Q: The target is holo-[acyl-carrier-protein] synthase from Actinomycetota: MSGAVVLGVGVDLVHVPSFEQQLELAGSRFAGVFTPGERRDVADRAAGHGGGSGRHLAVRWAAKEALVKAWSASLFGEPPVMGDEALRQVEVVCDAWGRPRLRLLGAVATHLPDVETHLSLAHDADHALAYVLLTH

The starting design is an 89-residue minibinder: MEEEEIKRKALEIAEKLVEVAPELSDEELRAKYEKLLKEEVSKELGPEFFALAYRDEERGELVFWIYNDYYEVDLFDNDGIEVELIPLR

Co-folded model of the target and the binder:
């Protein structure tokens, strides 16, 4: 059984209050990047445990950015493949117990057809963090 | 184009395509099905609209995500298609 090959690593740290302020701005790109599934998941979490949806969106933003950074790292020395629209095409999905994974959509999935993603999320105080490992 | 017309056309597109989806593998859904969706969306709603489709295994549904700079149209196929239009601006 051969082991996985690491293609890239990405991390993103989000200051939640600053992110929440960005969400409130008219014409914010942050609101348009979350998938229908993510928006439903975030709404469910906010209703069930109180508090706003902002921190749940912030950690998903961090996950999307971390994926793009990991992909970018795997392309060291090469030009970027996609622009900002890549963020819409990376979805955080959760199982019944709240364990997160990434789902790749659209062109992102097409560019990364045989890649496994590994995701870990954390938050503490005013920050959310996402760590993504891409393997082949 | 008015919001109600956008919703109706998006729903018609999704209904047409749902009949094909059970016959396709996941790879076929991503590569071919999304292409068909994008072609229909561009034709019926206009070239400024983008579209994605995927299977949400956790909820047991197909999701169609159609959007431009001004609107997002979310369609969920789980024992019937639900549609929601969300203004972005």
């Amino acid at each position: 059984m051969s082991g996985a090959v690491v293609l890239g690593v990405g991390v993103d740290l989000v200051h939640v209050p600053s992110f929440e302020q960005q969400l409130e701005l008219a014409g914010s790109r942050f609101a348009g990047v979350f998938t229908p599934g993510e928006r439903r998941d975030v709404a469910d979490r906010a209703a069930g445990h109180g508090g706003g949806s902002g921190r749940h969106l912030a950690v998903r933003w961090a996950a999307k950015e971390a994926l793009v950074k990991a992909w970018s790292a795997s392309l060291f020395g090469e030009p970027p493949v996609m622009g900002d629209e890549a963020l819409r095409q990376v979805e955080v999905v959760c199982d019944a117990w709240g364990r997160p994974r990434l789902r790749l959509l659209g062109a992102v999935a097409t560019h990364l057809p045989d890649v496994e993603t590994h995701l870990s999320l954390a938050h503490d105080a005013d920050h959310a963090l996402a760590y993504v490992l891409l393997t082949h | 184009m008015e919001e109600e017309e956008i919703k109706r056309k998006a729903l018609e597109i999704a209904e047409k395509l749902v009949e094909v989806a059970p016959e396709l593998s996941d790879e076929e859904l991503r590569a071919k099905y999304e292409k068909l969706l994008k072609e229909e969306v561009s034709k019926e709603l206009g070239p400024e609209f983008f579209a994605l489709a995927y299977r949400d295994e956790e909820r047991g549904e197909l999701v169609f995500w159609i959007y431009n700079d001004y609107y997002e149209v979310d369609l969920f196929d789980n024992d019937g298609i639900e549609v929601e239009l969300i203004p972005l601006r």

Where do they meet?

A: The binder's strands lie across target Pro36, with acidic side chains reaching target Arg39 and Arg40. Nearby, binder Trp65 and Tyr67 rest against target Arg88, and binder Tyr54 against target Glu91 and Leu105. All structures and binding changes here are computed predictions, unconfirmed by measurement.

Q: The first trial mutates the binder's Lys7 to Val, Pro22 to Glu, Arg30 to Gln and Glu58 to Asp. What happens?

A: The set is predicted to be tolerated, with no clear change, so the start remains the working design. In its loop, Asp58 keeps the salt bridge to target Arg103 and adds one to Arg101. Position 30 only grazes the target either way, and positions 7 and 22 make no lasting contact.

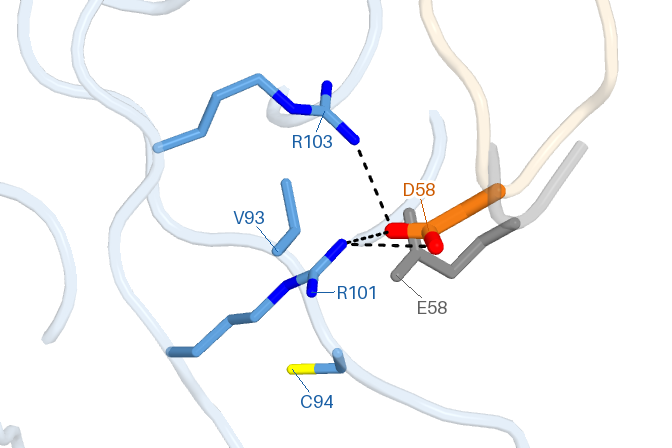
Binder Glu58 to Asp, with the old side chain gray, the new one orange, and target Val93, Cys94, Arg101 and Arg103 blue. In every panel, a dashed line is a polar contact in that particular model; a bond that most other predictions lack is treated as absent in the text.

Q: What about Ala31 to Arg with Pro87 to Asp?

A: A large predicted gain makes this the working design. Arg31, on the second helix, merely brushes target Thr110, and position 87 has no steady contact before or after. The benefit may be indirect: binder Glu27 and Arg30 now hydrogen-bond to target Thr110, and Arg30 also to the backbone of target Gly106.

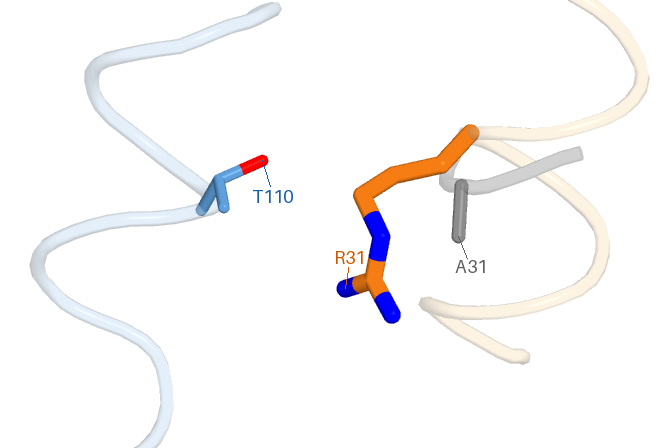
Binder Ala31 to Arg beside target Thr110.

Q: And Arg30 to Ile, Arg55 to Tyr, Trp65 to Ser and Glu72 to Asp?

A: This variant is predicted to bind far more weakly and is dropped. Ile30 loses arginine's hydrogen bonds. Ser65, on the second strand, hydrogen-bonds to target Arg88 but gives up packing against Phe34 and Thr35. These losses may outweigh Asp72's added salt bridge to target Arg88. Position 55 stays marginal.

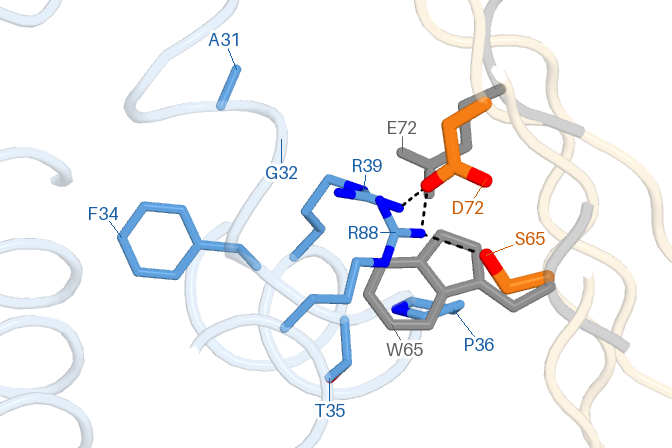
Binder Trp65 to Ser and Glu72 to Asp near target Phe34, Pro36, Arg39 and Arg88.

Q: How do Tyr54 to Asn, Arg59 to Trp, Trp65 to Leu and Asp74 to Tyr fare?

A: They are predicted to be very damaging and are not kept. The binder cannot be placed reliably, so its new contacts are unknown. Previously, Arg59 paired with target Asp41 and Asp74 with target Arg39, salt bridges that neutral aromatics cannot make.

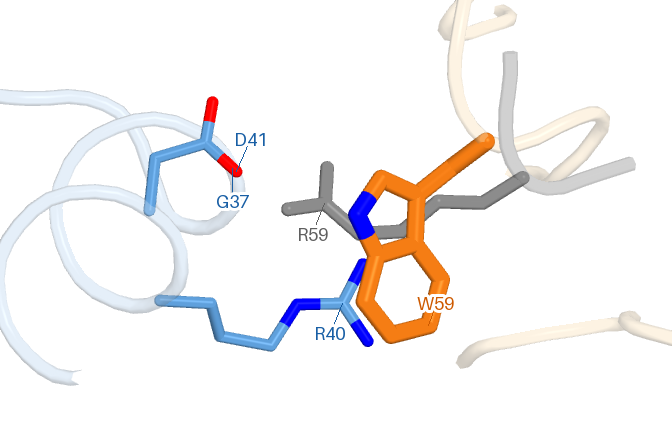
Binder Arg59 to Trp, overlaid on the earlier design's pose, near target Gly37, Arg40 and Asp41.

Q: What comes of Phe50 to Asn, Glu58 to Arg and Trp65 to Asn?

A: The combination is predicted to be advantageous and becomes the working design. Position 58 leaves target Arg103 for salt bridges with Asp41 and Asp44, an acidic patch suited to arginine. Asn65 trades broad packing for a hydrogen bond to target Arg88, though serine made that bond in a losing variant. Position 50 stays out of contact, and no mutation can be credited alone.

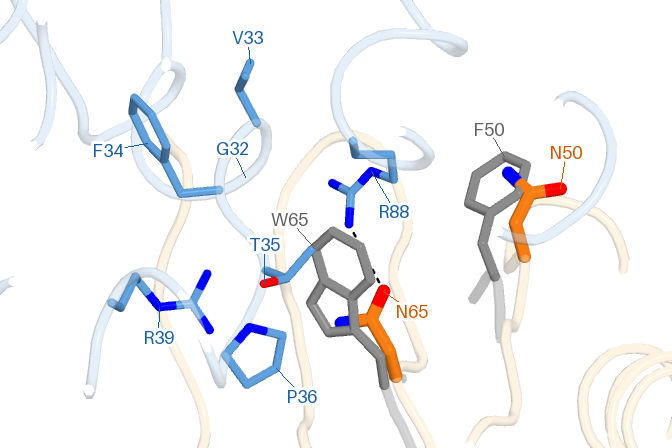
Binder Trp65 to Asn and Phe50 to Asn, with target Phe34, Thr35, Pro36 and Arg88.

Q: And Val63 to Ile, Asp77 to Tyr, Asn78 to Lys and Ile86 to Leu?

A: This is expected to be a stronger binder, and all four carry forward. On the fourth strand, Leu86 settles against target Arg39, which isoleucine only skimmed, perhaps because its branching better fits arginine's hydrocarbon stem. Position 63 still touches the target lightly, while 77 and 78 have no steady partners.

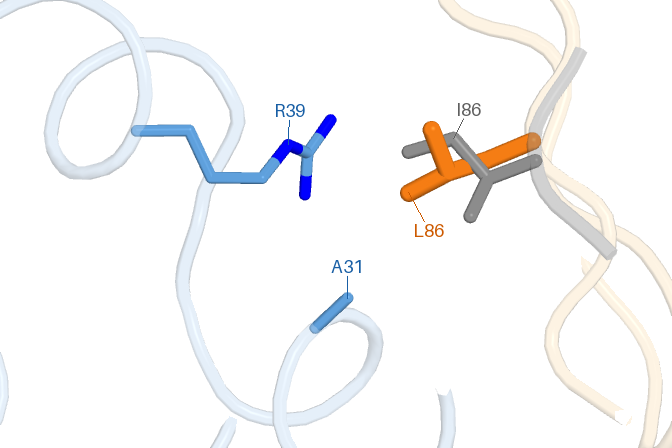
Binder Ile86 to Leu beside target Ala31 and Arg39.

Q: What do Glu72 to Val and Leu88 to Asp do?

A: They bring a large predicted loss, so the working design stands. Val72, on the third strand, forfeits salt bridges to target Arg39 and Arg88. In the binder's tail, Leu88 lay against target Ala31 and Gly32 while its backbone bonded to Ser28 and Arg29. Aspartate makes only glancing contact there.

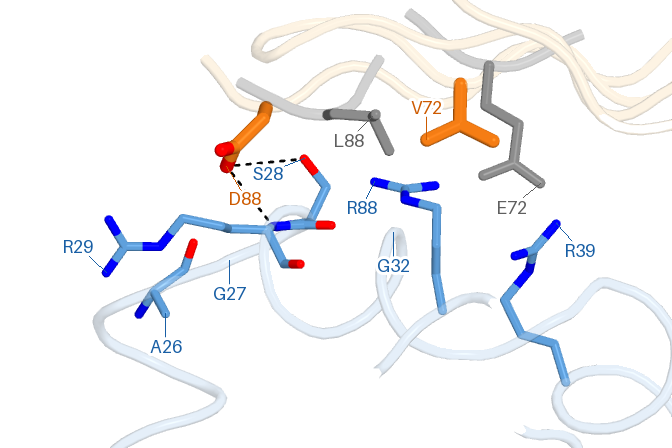
Binder Leu88 to Asp and Glu72 to Val, with target Ser28, Arg29, Gly32, Arg39 and Arg88.

Q: How about Asp74 to Tyr with Leu88 to His?

A: The pair is predicted to destabilize the complex greatly and is discarded. Tyr74 still covers target Pro36, but both it and binder Glu72 lose their salt bridges to target Arg39, which binder Glu84 picks up. His88 retains only packing with target Ala31.

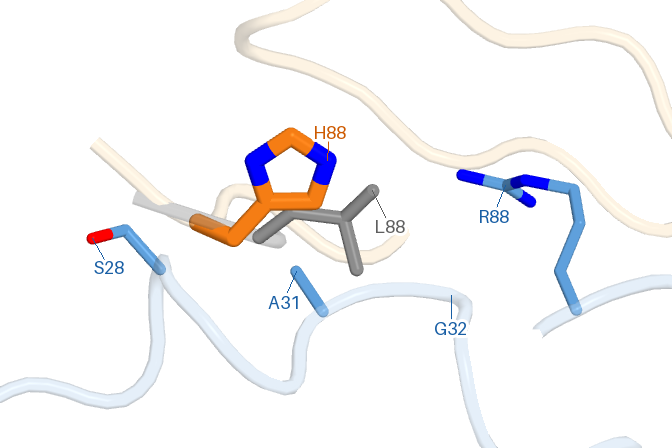
Binder Leu88 to His near target Ser28, Ala31, Gly32 and Arg88.

Q: And Arg59 to Asn with Tyr67 to Asp?

A: Much weaker binding is predicted, and neither is kept. No dependable arrangement emerges, so only the old contacts offer clues. Asparagine lacks the charge that paired Arg59 with target Asp41 and Asp44, and aspartate lacks the ring that Tyr67 laid against target Arg88.

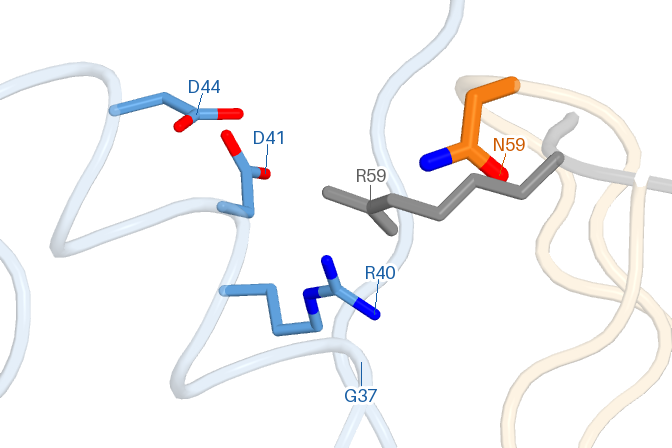
Binder Arg59 to Asn near target Gly37, Arg40, Asp41 and Asp44.

Q: What follows from Arg30 to Gly and Tyr54 to Arg?

A: The predicted loss is large, leaving the working design unchanged. Arg54, on the first strand, keeps its packing and gains a salt bridge to target Glu91, but brings positive charge close to target Arg103. Gly30 loses light contacts around target Thr110 and may loosen its helix. Binder Asp56 also parts from target Arg40.

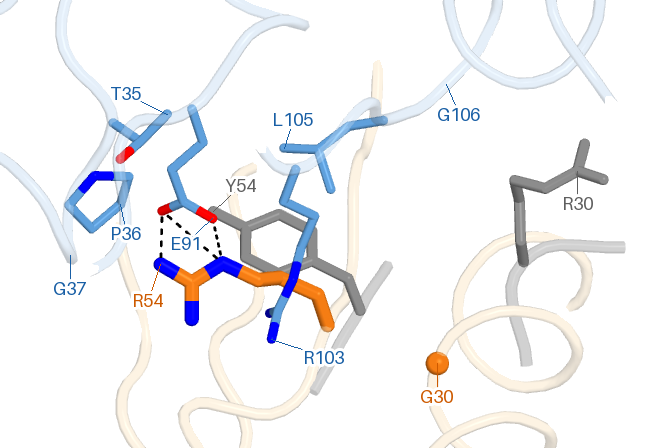
Binder Tyr54 to Arg and Arg30 to Gly, with target Glu91, Arg103, Leu105 and Gly106.

Q: What about Arg30 to Thr with Arg59 to His?

A: This is expected to be a far weaker binder and is set aside. His59 still leans on target Arg40 but loses the salt bridges to Asp41 and Asp44, plausibly because it is shorter and mostly neutral. Thr30 falls out of contact, which may also contribute.

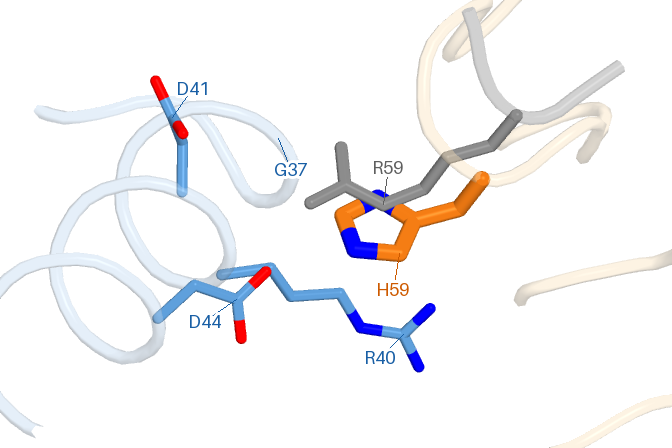
Binder Arg59 to His beside target Gly37, Arg40, Asp41 and Asp44.

Q: And Ile63 to Glu with Glu72 to Tyr?

A: Together they are predicted to be severely damaging, so neither stays. The modelled placement is too uncertain to show new contacts. Tyrosine cannot replace Glu72's charge pairing with target Arg39 and Arg88, and Glu63 might put a charge beside the target's nonpolar Pro36.

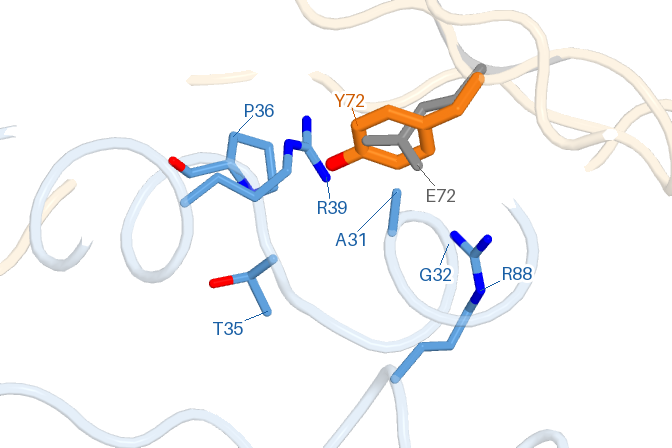
Binder Glu72 to Tyr, overlaid on the earlier design's pose, near target Pro36, Arg39 and Arg88.

Q: How do Tyr54 to Gln and Leu88 to Lys turn out?

A: The variant is predicted to bind much more weakly and is dropped. Gln54 keeps contact with target Leu105 but not Arg103. Lys88 gives up leucine's packing and backbone hydrogen bonds and sits near target Arg88, where the like charges probably repel.

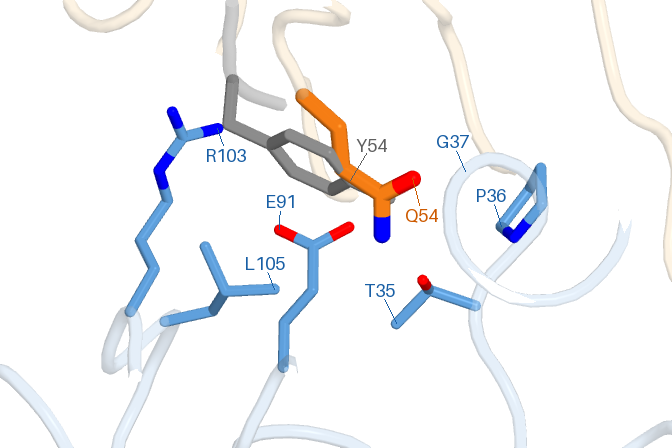
Binder Tyr54 to Gln near target Glu91, Arg103 and Leu105.

Q: What happens with Arg30 to Val and Phe76 to Glu?

A: A large predicted loss rules them out, and no trustworthy placement is found. Phe76, on the third strand, covered target Pro36 and Arg40. Glutamate might complement that arginine's charge but lacks the ring's flat surface. The share due to Val30 cannot be separated.

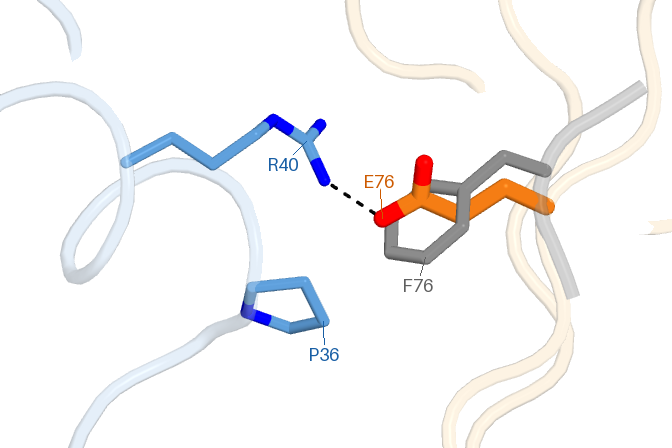
Binder Phe76 to Glu beside target Pro36 and Arg40.

Q: And Pro22 to Lys, Glu57 to Pro, Arg58 to Asp and Asn65 to Trp?

A: These are predicted to destabilize the complex strongly, and the working design stands. Trp65 regains its broad packing, including target Phe34 and Pro36, but loses the hydrogen bond to Arg88. Asp58 loses the salt bridge to target Asp41, and Pro57 may constrain that loop. Position 22 remains out of contact.

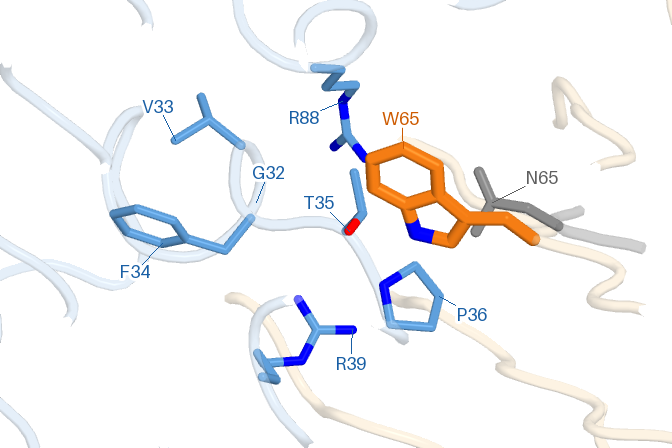
Binder Asn65 to Trp near target Phe34, Thr35, Pro36 and Arg88.

Q: What about Tyr54 to Gln, Leu86 to Thr and Asp87 to Leu?

A: The result is expected to be a much weaker binder and is not adopted. Gln54 again lets go of target Arg103, Thr86 leaves target Arg39, and position 87 loses a backbone hydrogen bond to target Ser28. Both the first strand and the tail end appear less well seated.

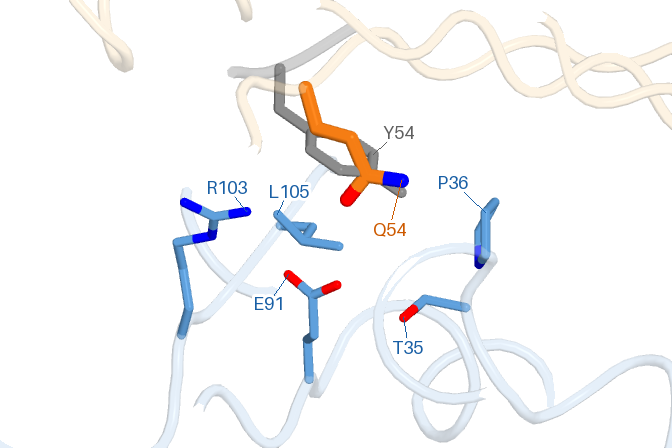
Binder Tyr54 to Gln with target Thr35, Pro36, Glu91, Arg103 and Leu105.

Q: Which design comes out best overall?

A: The sixth trial's design, predicted to bind far more tightly than the start, with a confidently modelled interface. It carries Ala31 to Arg, Phe50 to Asn, Glu58 to Arg, Val63 to Ile, Trp65 to Asn, Asp77 to Tyr, Asn78 to Lys, Ile86 to Leu and Pro87 to Asp.

Its sequence is: MEEEEIKRKALEIAEKLVEVAPELSDEELRRKYEKLLKEEVSKELGPEFNALAYRDERRGELIFNIYNDYYEVDLFYKDGIEVELLDLR

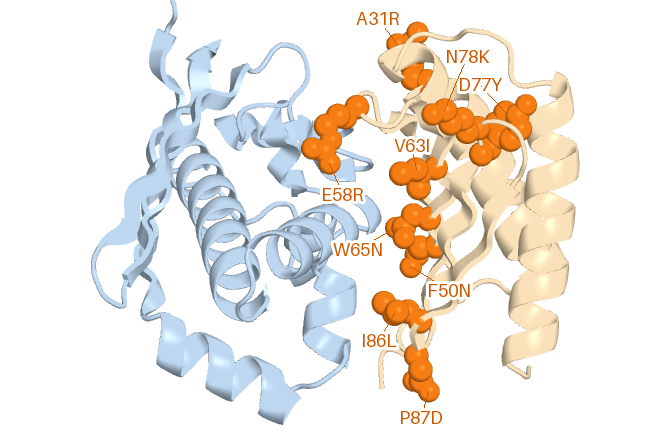
The whole final complex, with the target pale blue, the binder pale orange and side chains that differ from the start as orange spheres.

Q: What does this target want from a binder?

A: Mutations always came in groups, so individual preferences are inferences. The predictions favor locally matched charges: acidic binder residues at 72 and 74 for target Arg39, acids at 56 and 61 for target Arg40, and arginines at 58 and 59 for the target's Asp41 and Asp44 patch.

They also favor aromatic rings at binder 54, 67 and 76, lying respectively against target Arg103 and Leu105, Arg88, and Pro36 and Arg40. Leucines at 86 and 88 seat the binder's tail against target Arg39, Ala31 and Gly32, while 65 can be a small, polar asparagine. Arginines at 30 and 31 accompany the better designs, though their final contacts are light at most.

The predictions argue against removing the paired charges, replacing those rings with polar side chains, or putting a charged or polar residue at binder position 88.